Student: The target is ferrous iron transport protein A from Eubacteriales: MKENLHATKKANALCDLKKGQFGCVNGLDSSEGMNRRLQDIGLIEGTTVECVQLSPGGELAAYLVRGAVMALRTEDAAKVYINKM

The starting binder is a nanobody, numbered sequentially along its chain: QVQLQESGGGLVQAGGSLRLSCVASGRITDGTLMVWFRQAPGKERKFVAAILVGDPTYAESVKGRFTISRDNAKNTVHLQMNSLKPEDTAVYYCHSVNMDTEKDYWGKGTQVTVSS

Modelled complex:
């Protein structure tokens, strides 16, 4: 449990970011089609992401990825792994 | 299909103020995130401010000087820019993100030029 599996169990997901916190994308674990969509907008390994807004109910959040803001539901953001910065 | 049209840009001396407006052709709802970005010549587009419902977020470089607001009844978002500096010179873009459909739209931008 010292390798990729341990890192995965310790890994934070994008949905763990609070407003104003930053993360660096470490991997995607969504469907093939969703992963492609996320990658096309810049959620690729090594990219810095900031949580710029949370919905009042906590079901959605908006993320700044380079030159764009995208909204993700918590269930989708949970499948984007990050290293907190 | 939503169309966004910015207005209110122009030339202003340092220390001055401008108020940008962005009018959407579609309805702005509580699920619509409204965002301002800016892009200076030769540089990457940078985040300025966003608002969801009544909760704004600002880039550190504009905090305390700029105020984002929205009027859902008029499908309009505003950016009040005070204490302008030459480094605020850029094309300012309105950006909407529908958090239910995940579709996003961009305006064509409005030029803001701050002279010293």

Where do they meet?

Tutor: Mainly on the target's strands, around V52, Q53, L60, L64 and V69, with charged K19, R37, E59 and R73 nearby. The nanobody uses both CDR loops and framework. All structures and binding effects here are computed, not measured.

Student: The first trial is T57->K in CDR2. The threonine hydrogen-bonds to the target's K19, Q53 and V52 backbone. Is the mutation predicted to be beneficial?

Tutor: No, detrimental. The binder shifts pose, and the lysine lies against target V69 instead. Losing those hydrogen bonds may contribute.

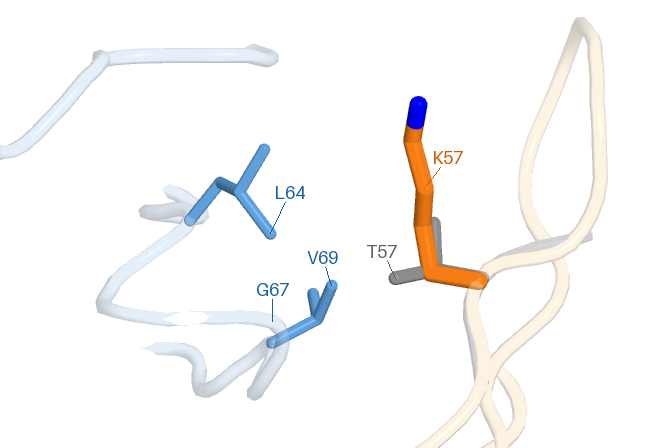
T57->K near target L64, G67 and V69, with the old binder overlaid on the new pose, the old side chain gray, the new orange and target residues blue. These views use one predicted model apiece and draw its polar contacts as dashes; the text goes by what most predictions agree on, which may be fewer bonds.

Student: None of the original residues in G31->D + G54->D + K103->E + D104->Q has a stable target contact. Does this set weaken or strengthen predicted binding?

Tutor: It strengthens it, and becomes the working design. Only Q104 reaches the target, grazing V69, so the contacts explain little and no single mutation gets the credit.

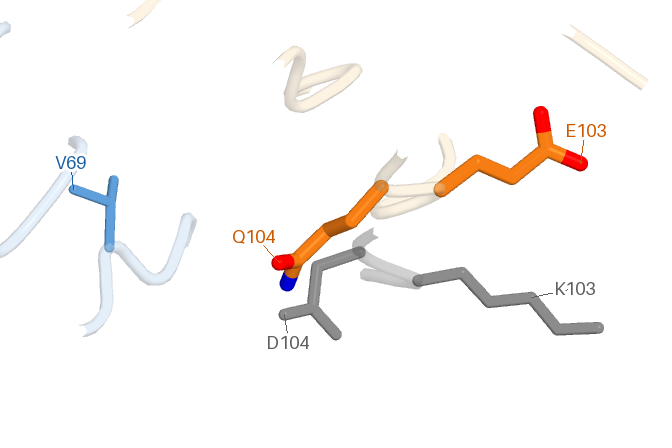
D104->Q and K103->E, with target V69.

Student: Next is L52->I + D55->S. Both CDR2 residues contact target Q53, and D55 forms a salt bridge with target K19. Is modelled binding stronger or weaker?

Tutor: Weaker. Both replacements still contact Q53, with added hydrogen bonding, but the salt bridge disappears. That loss is a plausible cause, though the isoleucine may contribute.

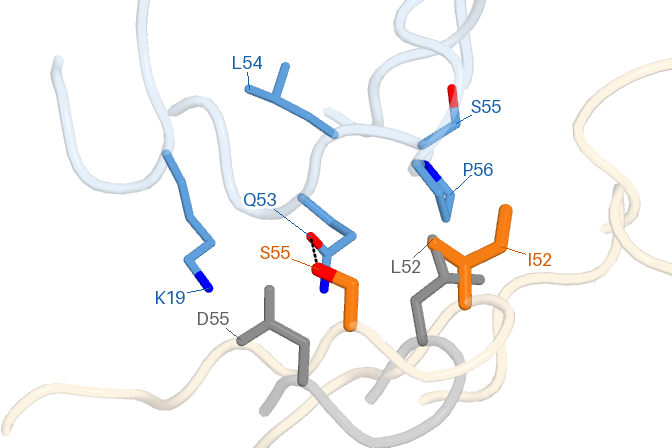
L52->I + D55->S, with target K19, Q53 and P56.

Student: In CDR3, M99 nestles against the target's L60, A61, A62 and A71. Is M99->Q an expected help, a hindrance, or neither?

Tutor: A major hindrance. The binder can no longer be placed reliably. Glutamine is similar in size but polar, so this patch probably needs a hydrophobic partner.

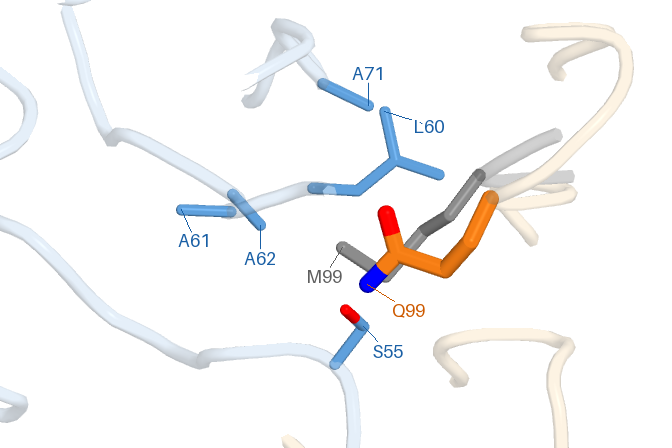
M99->Q, with target L60, A61, A62 and A71.

Student: Its neighbor D100 forms a salt bridge with target R73. Can D100->R be regarded as beneficial in the model?

Tutor: Yes, and it joins the working design. The arginine pairs with target E59 instead and rests against L60. Its length probably lets it supply both charge pairing and nonpolar contact.

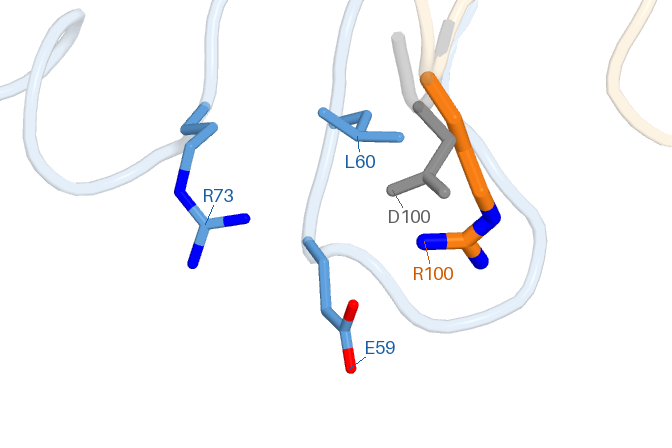
D100->R, with target E59, L60 and R73.

Student: D54->G + R100->D restores two starting residues. D54 has no lasting contact, while R100 holds target E59 and L60. Does predicted binding weaken or strengthen?

Tutor: It weakens. D100 only brushes target L60 and R73, and G54 skims K19. CDR2 also loses several contacts with K19, including the D55 salt bridge. This fits arginine's advantage, though both reversions could matter.

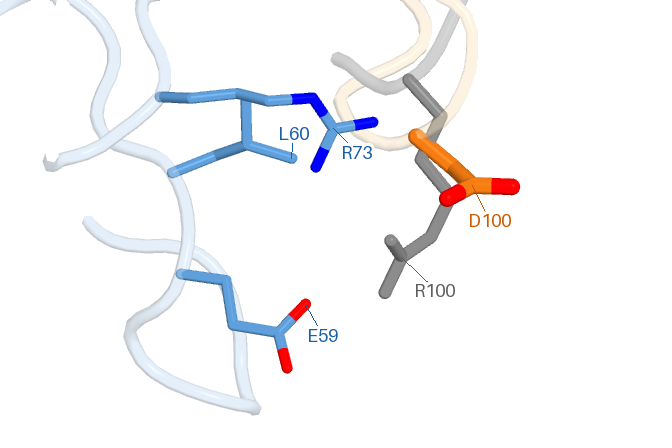
R100->D, with target E59, L60 and R73.

Student: N98 in CDR3 makes no consistent target contact. With N98->H, is computed binding stronger or weaker?

Tutor: Neither; about equal. Histidine finds no partner either, which probably explains the indifference. The working design keeps N98.

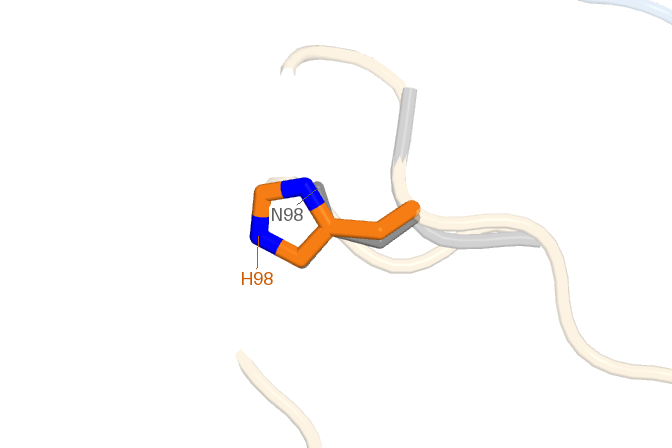
N98->H, with no target residue close enough to draw.

Student: Now L33->F + I51->Y + R100->L + Q104->P. L33 leans on target Q53 and I51 grazes it, R100 contacts E59 and L60, and Q104 now hydrogen-bonds to the V69 backbone. What is the predicted verdict?

Tutor: A severe hindrance, with no dependable binding arrangement. The rings might crowd the interface, leucine cannot form a salt bridge, and proline restricts the backbone, but this trial cannot separate those effects.

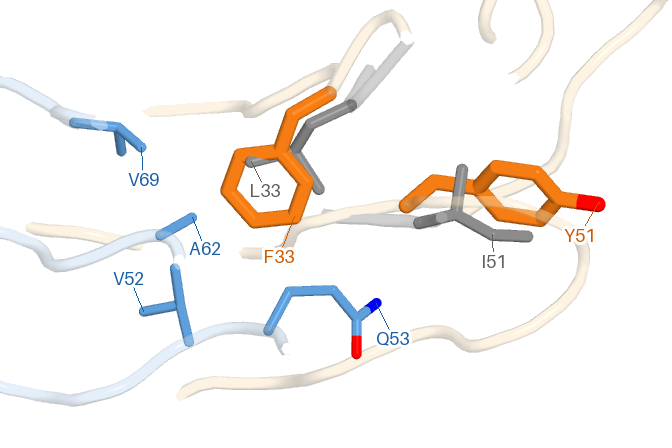
L33->F and I51->Y, with target V52, Q53, A62 and V69.

Student: In I51->H + P56->D, the isoleucine lightly contacts target Q53, and the proline's backbone hydrogen-bonds to target K19. Is the pair expected to be beneficial?

Tutor: No, highly detrimental. Both contacts survive, yet R100 loses its bridge to target E59, and binder E102 sits near the like-charged target D76. Perhaps altering CDR2 shifts the whole binder; the local contacts don't explain it.

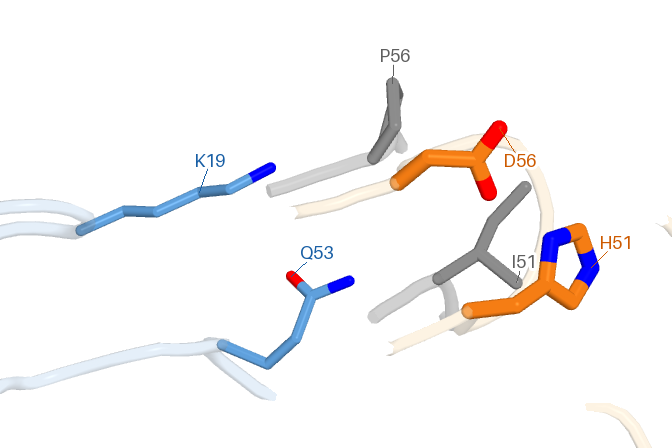
I51->H + P56->D, with target K19 and Q53.

Student: What about T57->K + R100->L? T57 touches target K19 and V52, hydrogen-bonding to the latter's backbone, and R100 engages E59 and L60. Does modelled binding weaken or strengthen?

Tutor: It weakens greatly. K57 gains a salt bridge with target E50 but lacks the backbone hydrogen bond. L100 makes no sustained contact, and binder E102 loses its bridge to target R37. The new charge pair apparently cannot offset the losses.

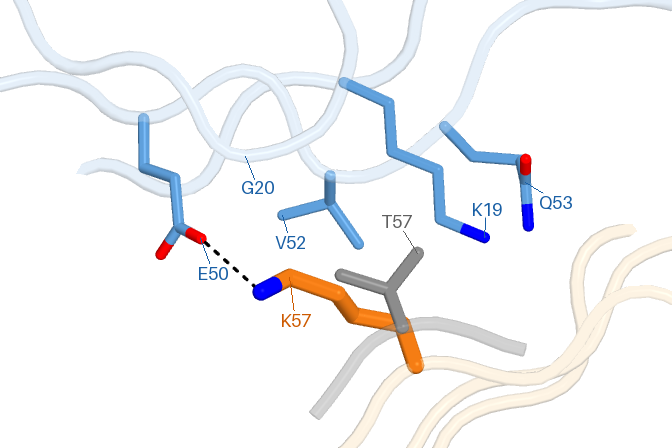
T57->K, with target K19, E50 and V52.

Student: Then V53->I + T57->S. The binder's V53 has no regular contact, and T57 sits against target K19 and V52 as before. Stronger or weaker, by prediction?

Tutor: Stronger, and both enter the working design. I53 reaches target P56, while S57 keeps the K19 contact and the hydrogen bond to V52's backbone. Added hydrophobic contact with the hydroxyl preserved is a plausible reason, though neither mutation is tested alone.

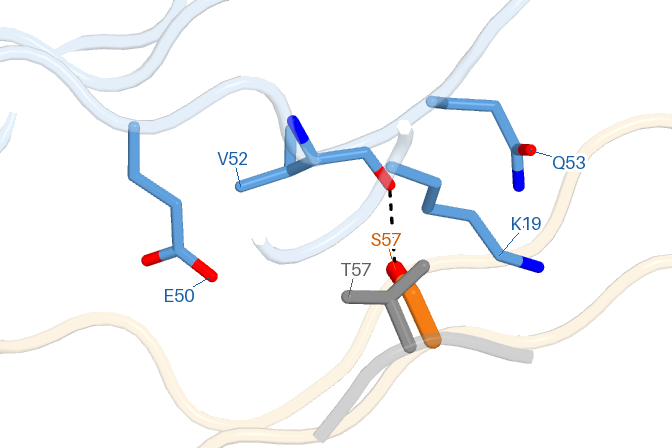
T57->S, with target K19, V52 and Q53.

Student: L33 in CDR1 rests against target Q53. Is L33->Y a computed help, a hindrance, or neither?

Tutor: A large hindrance. No convincing complex emerges. Tyrosine may be too bulky here, or its hydroxyl may be unwelcome.

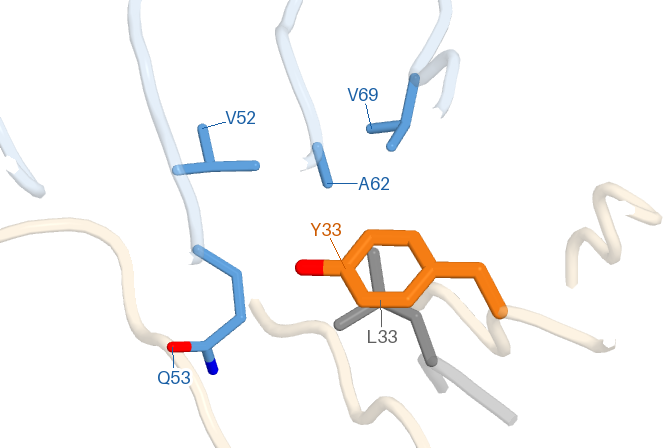
L33->Y, with target V52, Q53, A62 and V69.

Student: Can L33->I, at that same Q53 contact, be regarded as beneficial for predicted engagement?

Tutor: No, it is detrimental, though less so than tyrosine. Isoleucine still meets target Q53, and binder V35 gains contact with V69, but M99 loses A62. Branching closer to the backbone may disturb the neighboring fit.

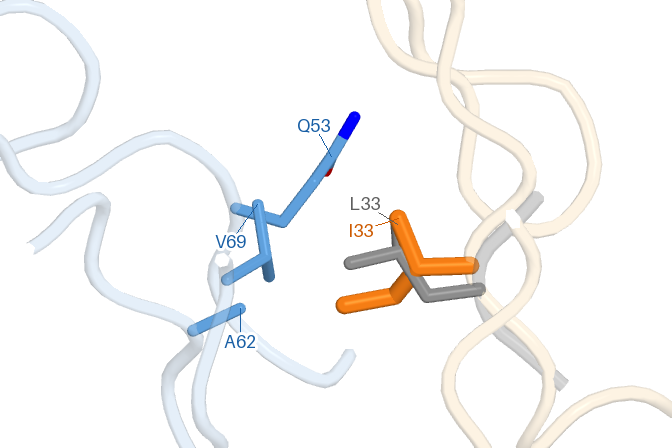
L33->I, with target Q53, A62 and V69.

Student: In L33->I + I53->R, the original residues touch target Q53 and P56, respectively. Does expected binding weaken or strengthen?

Tutor: It weakens sharply. Both contacts persist and binder V35 again meets target V69, but Q104 loses its hydrogen bond to that residue's backbone. Since L33->I alone costs less, arginine seems to add harm, perhaps by placing a charge against nonpolar P56.

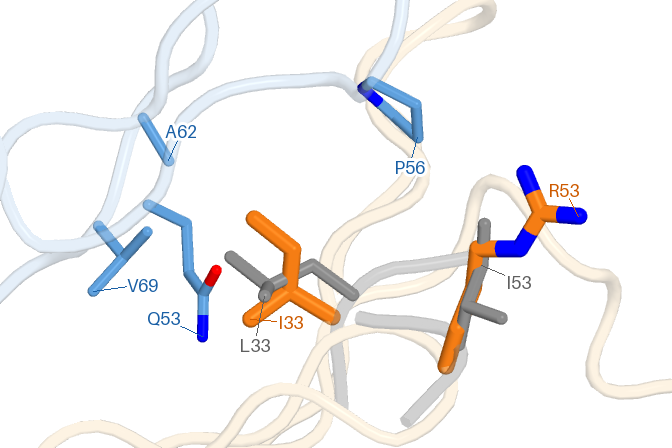
L33->I + I53->R, with target Q53, P56, A62 and V69.

Student: With L33->F alone replacing the leucine against target Q53, is predicted binding stronger or weaker?

Tutor: Much weaker, with no trustworthy placement. Phenylalanine lacks tyrosine's hydroxyl, so ring bulk is the likelier problem for both. This mutation could by itself account for the earlier four-mutation result.

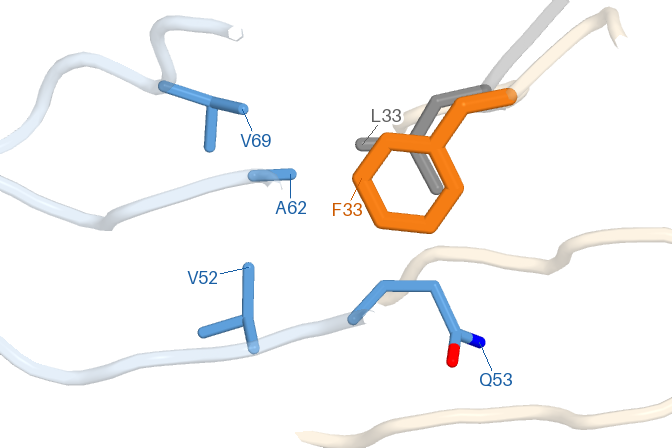
L33->F, with target V52, Q53, A62 and V69.

Student: D55 pairs with target K19 and makes a backbone hydrogen bond to Q53. What is the model's verdict on D55->Y?

Tutor: A substantial hindrance. Tyrosine keeps the backbone bond and meets target P56, but the salt bridge goes, and R100 slips off target L60. As with serine, losing the negative charge probably matters.

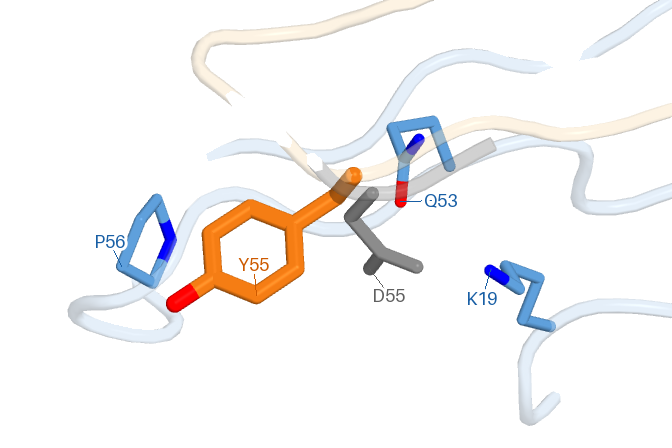
D55->Y, with target K19, Q53 and P56.

Student: Which design is best overall?

Tutor: The one carrying G31->D + V53->I + G54->D + T57->S + D100->R + K103->E + D104->Q. Its predicted binding is far better than the starting design's, with moderate confidence in the interface. Its sequence is: QVQLQESGGGLVQAGGSLRLSCVASGRITDDTLMVWFRQAPGKERKFVAAILIDDPSYAESVKGRFTISRDNAKNTVHLQMNSLKPEDTAVYYCHSVNMRTEEQYWGKGTQVTVSS

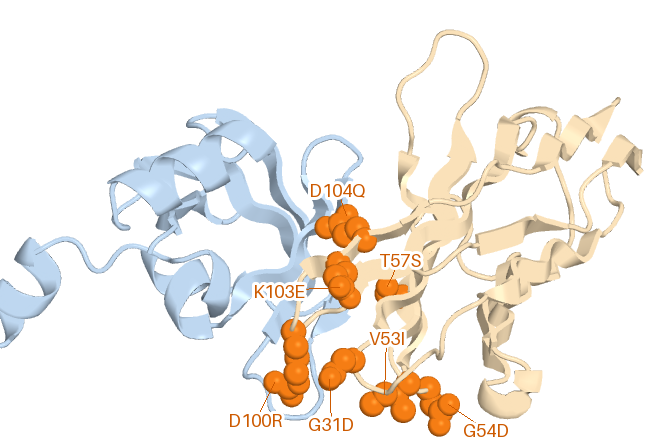
The final complex, with the target pale blue, the binder pale orange and the changed side chains as orange spheres.

Student: So what does this target want from a binder?

Tutor: The predictions favor a hydrophobic center with well-placed charges around it. Binder M99 covers the target's L60, A61, A62 and A71, and leucine suits position 33, against Q53. Framework F37 and F47 cover target L64 and its neighbors, though neither is varied.

Around these, the favored arrangement has an acidic residue at 55 for target K19, arginine at 100 for E59 and L60, and a small hydroxyl side chain at 57 for the V52 backbone. The best design also sets I53 against target P56, E102 against R37 and Q104 against the V69 backbone, with less evidence for their individual value.

The predictions argue against aromatic rings or isoleucine at 33, polar glutamine at 99, lysine at 57 and removing the charge at 55. They probably also disfavor arginine at 53, leucine at 100, and histidine at 51 with aspartate at 56, although those appear only in combinations.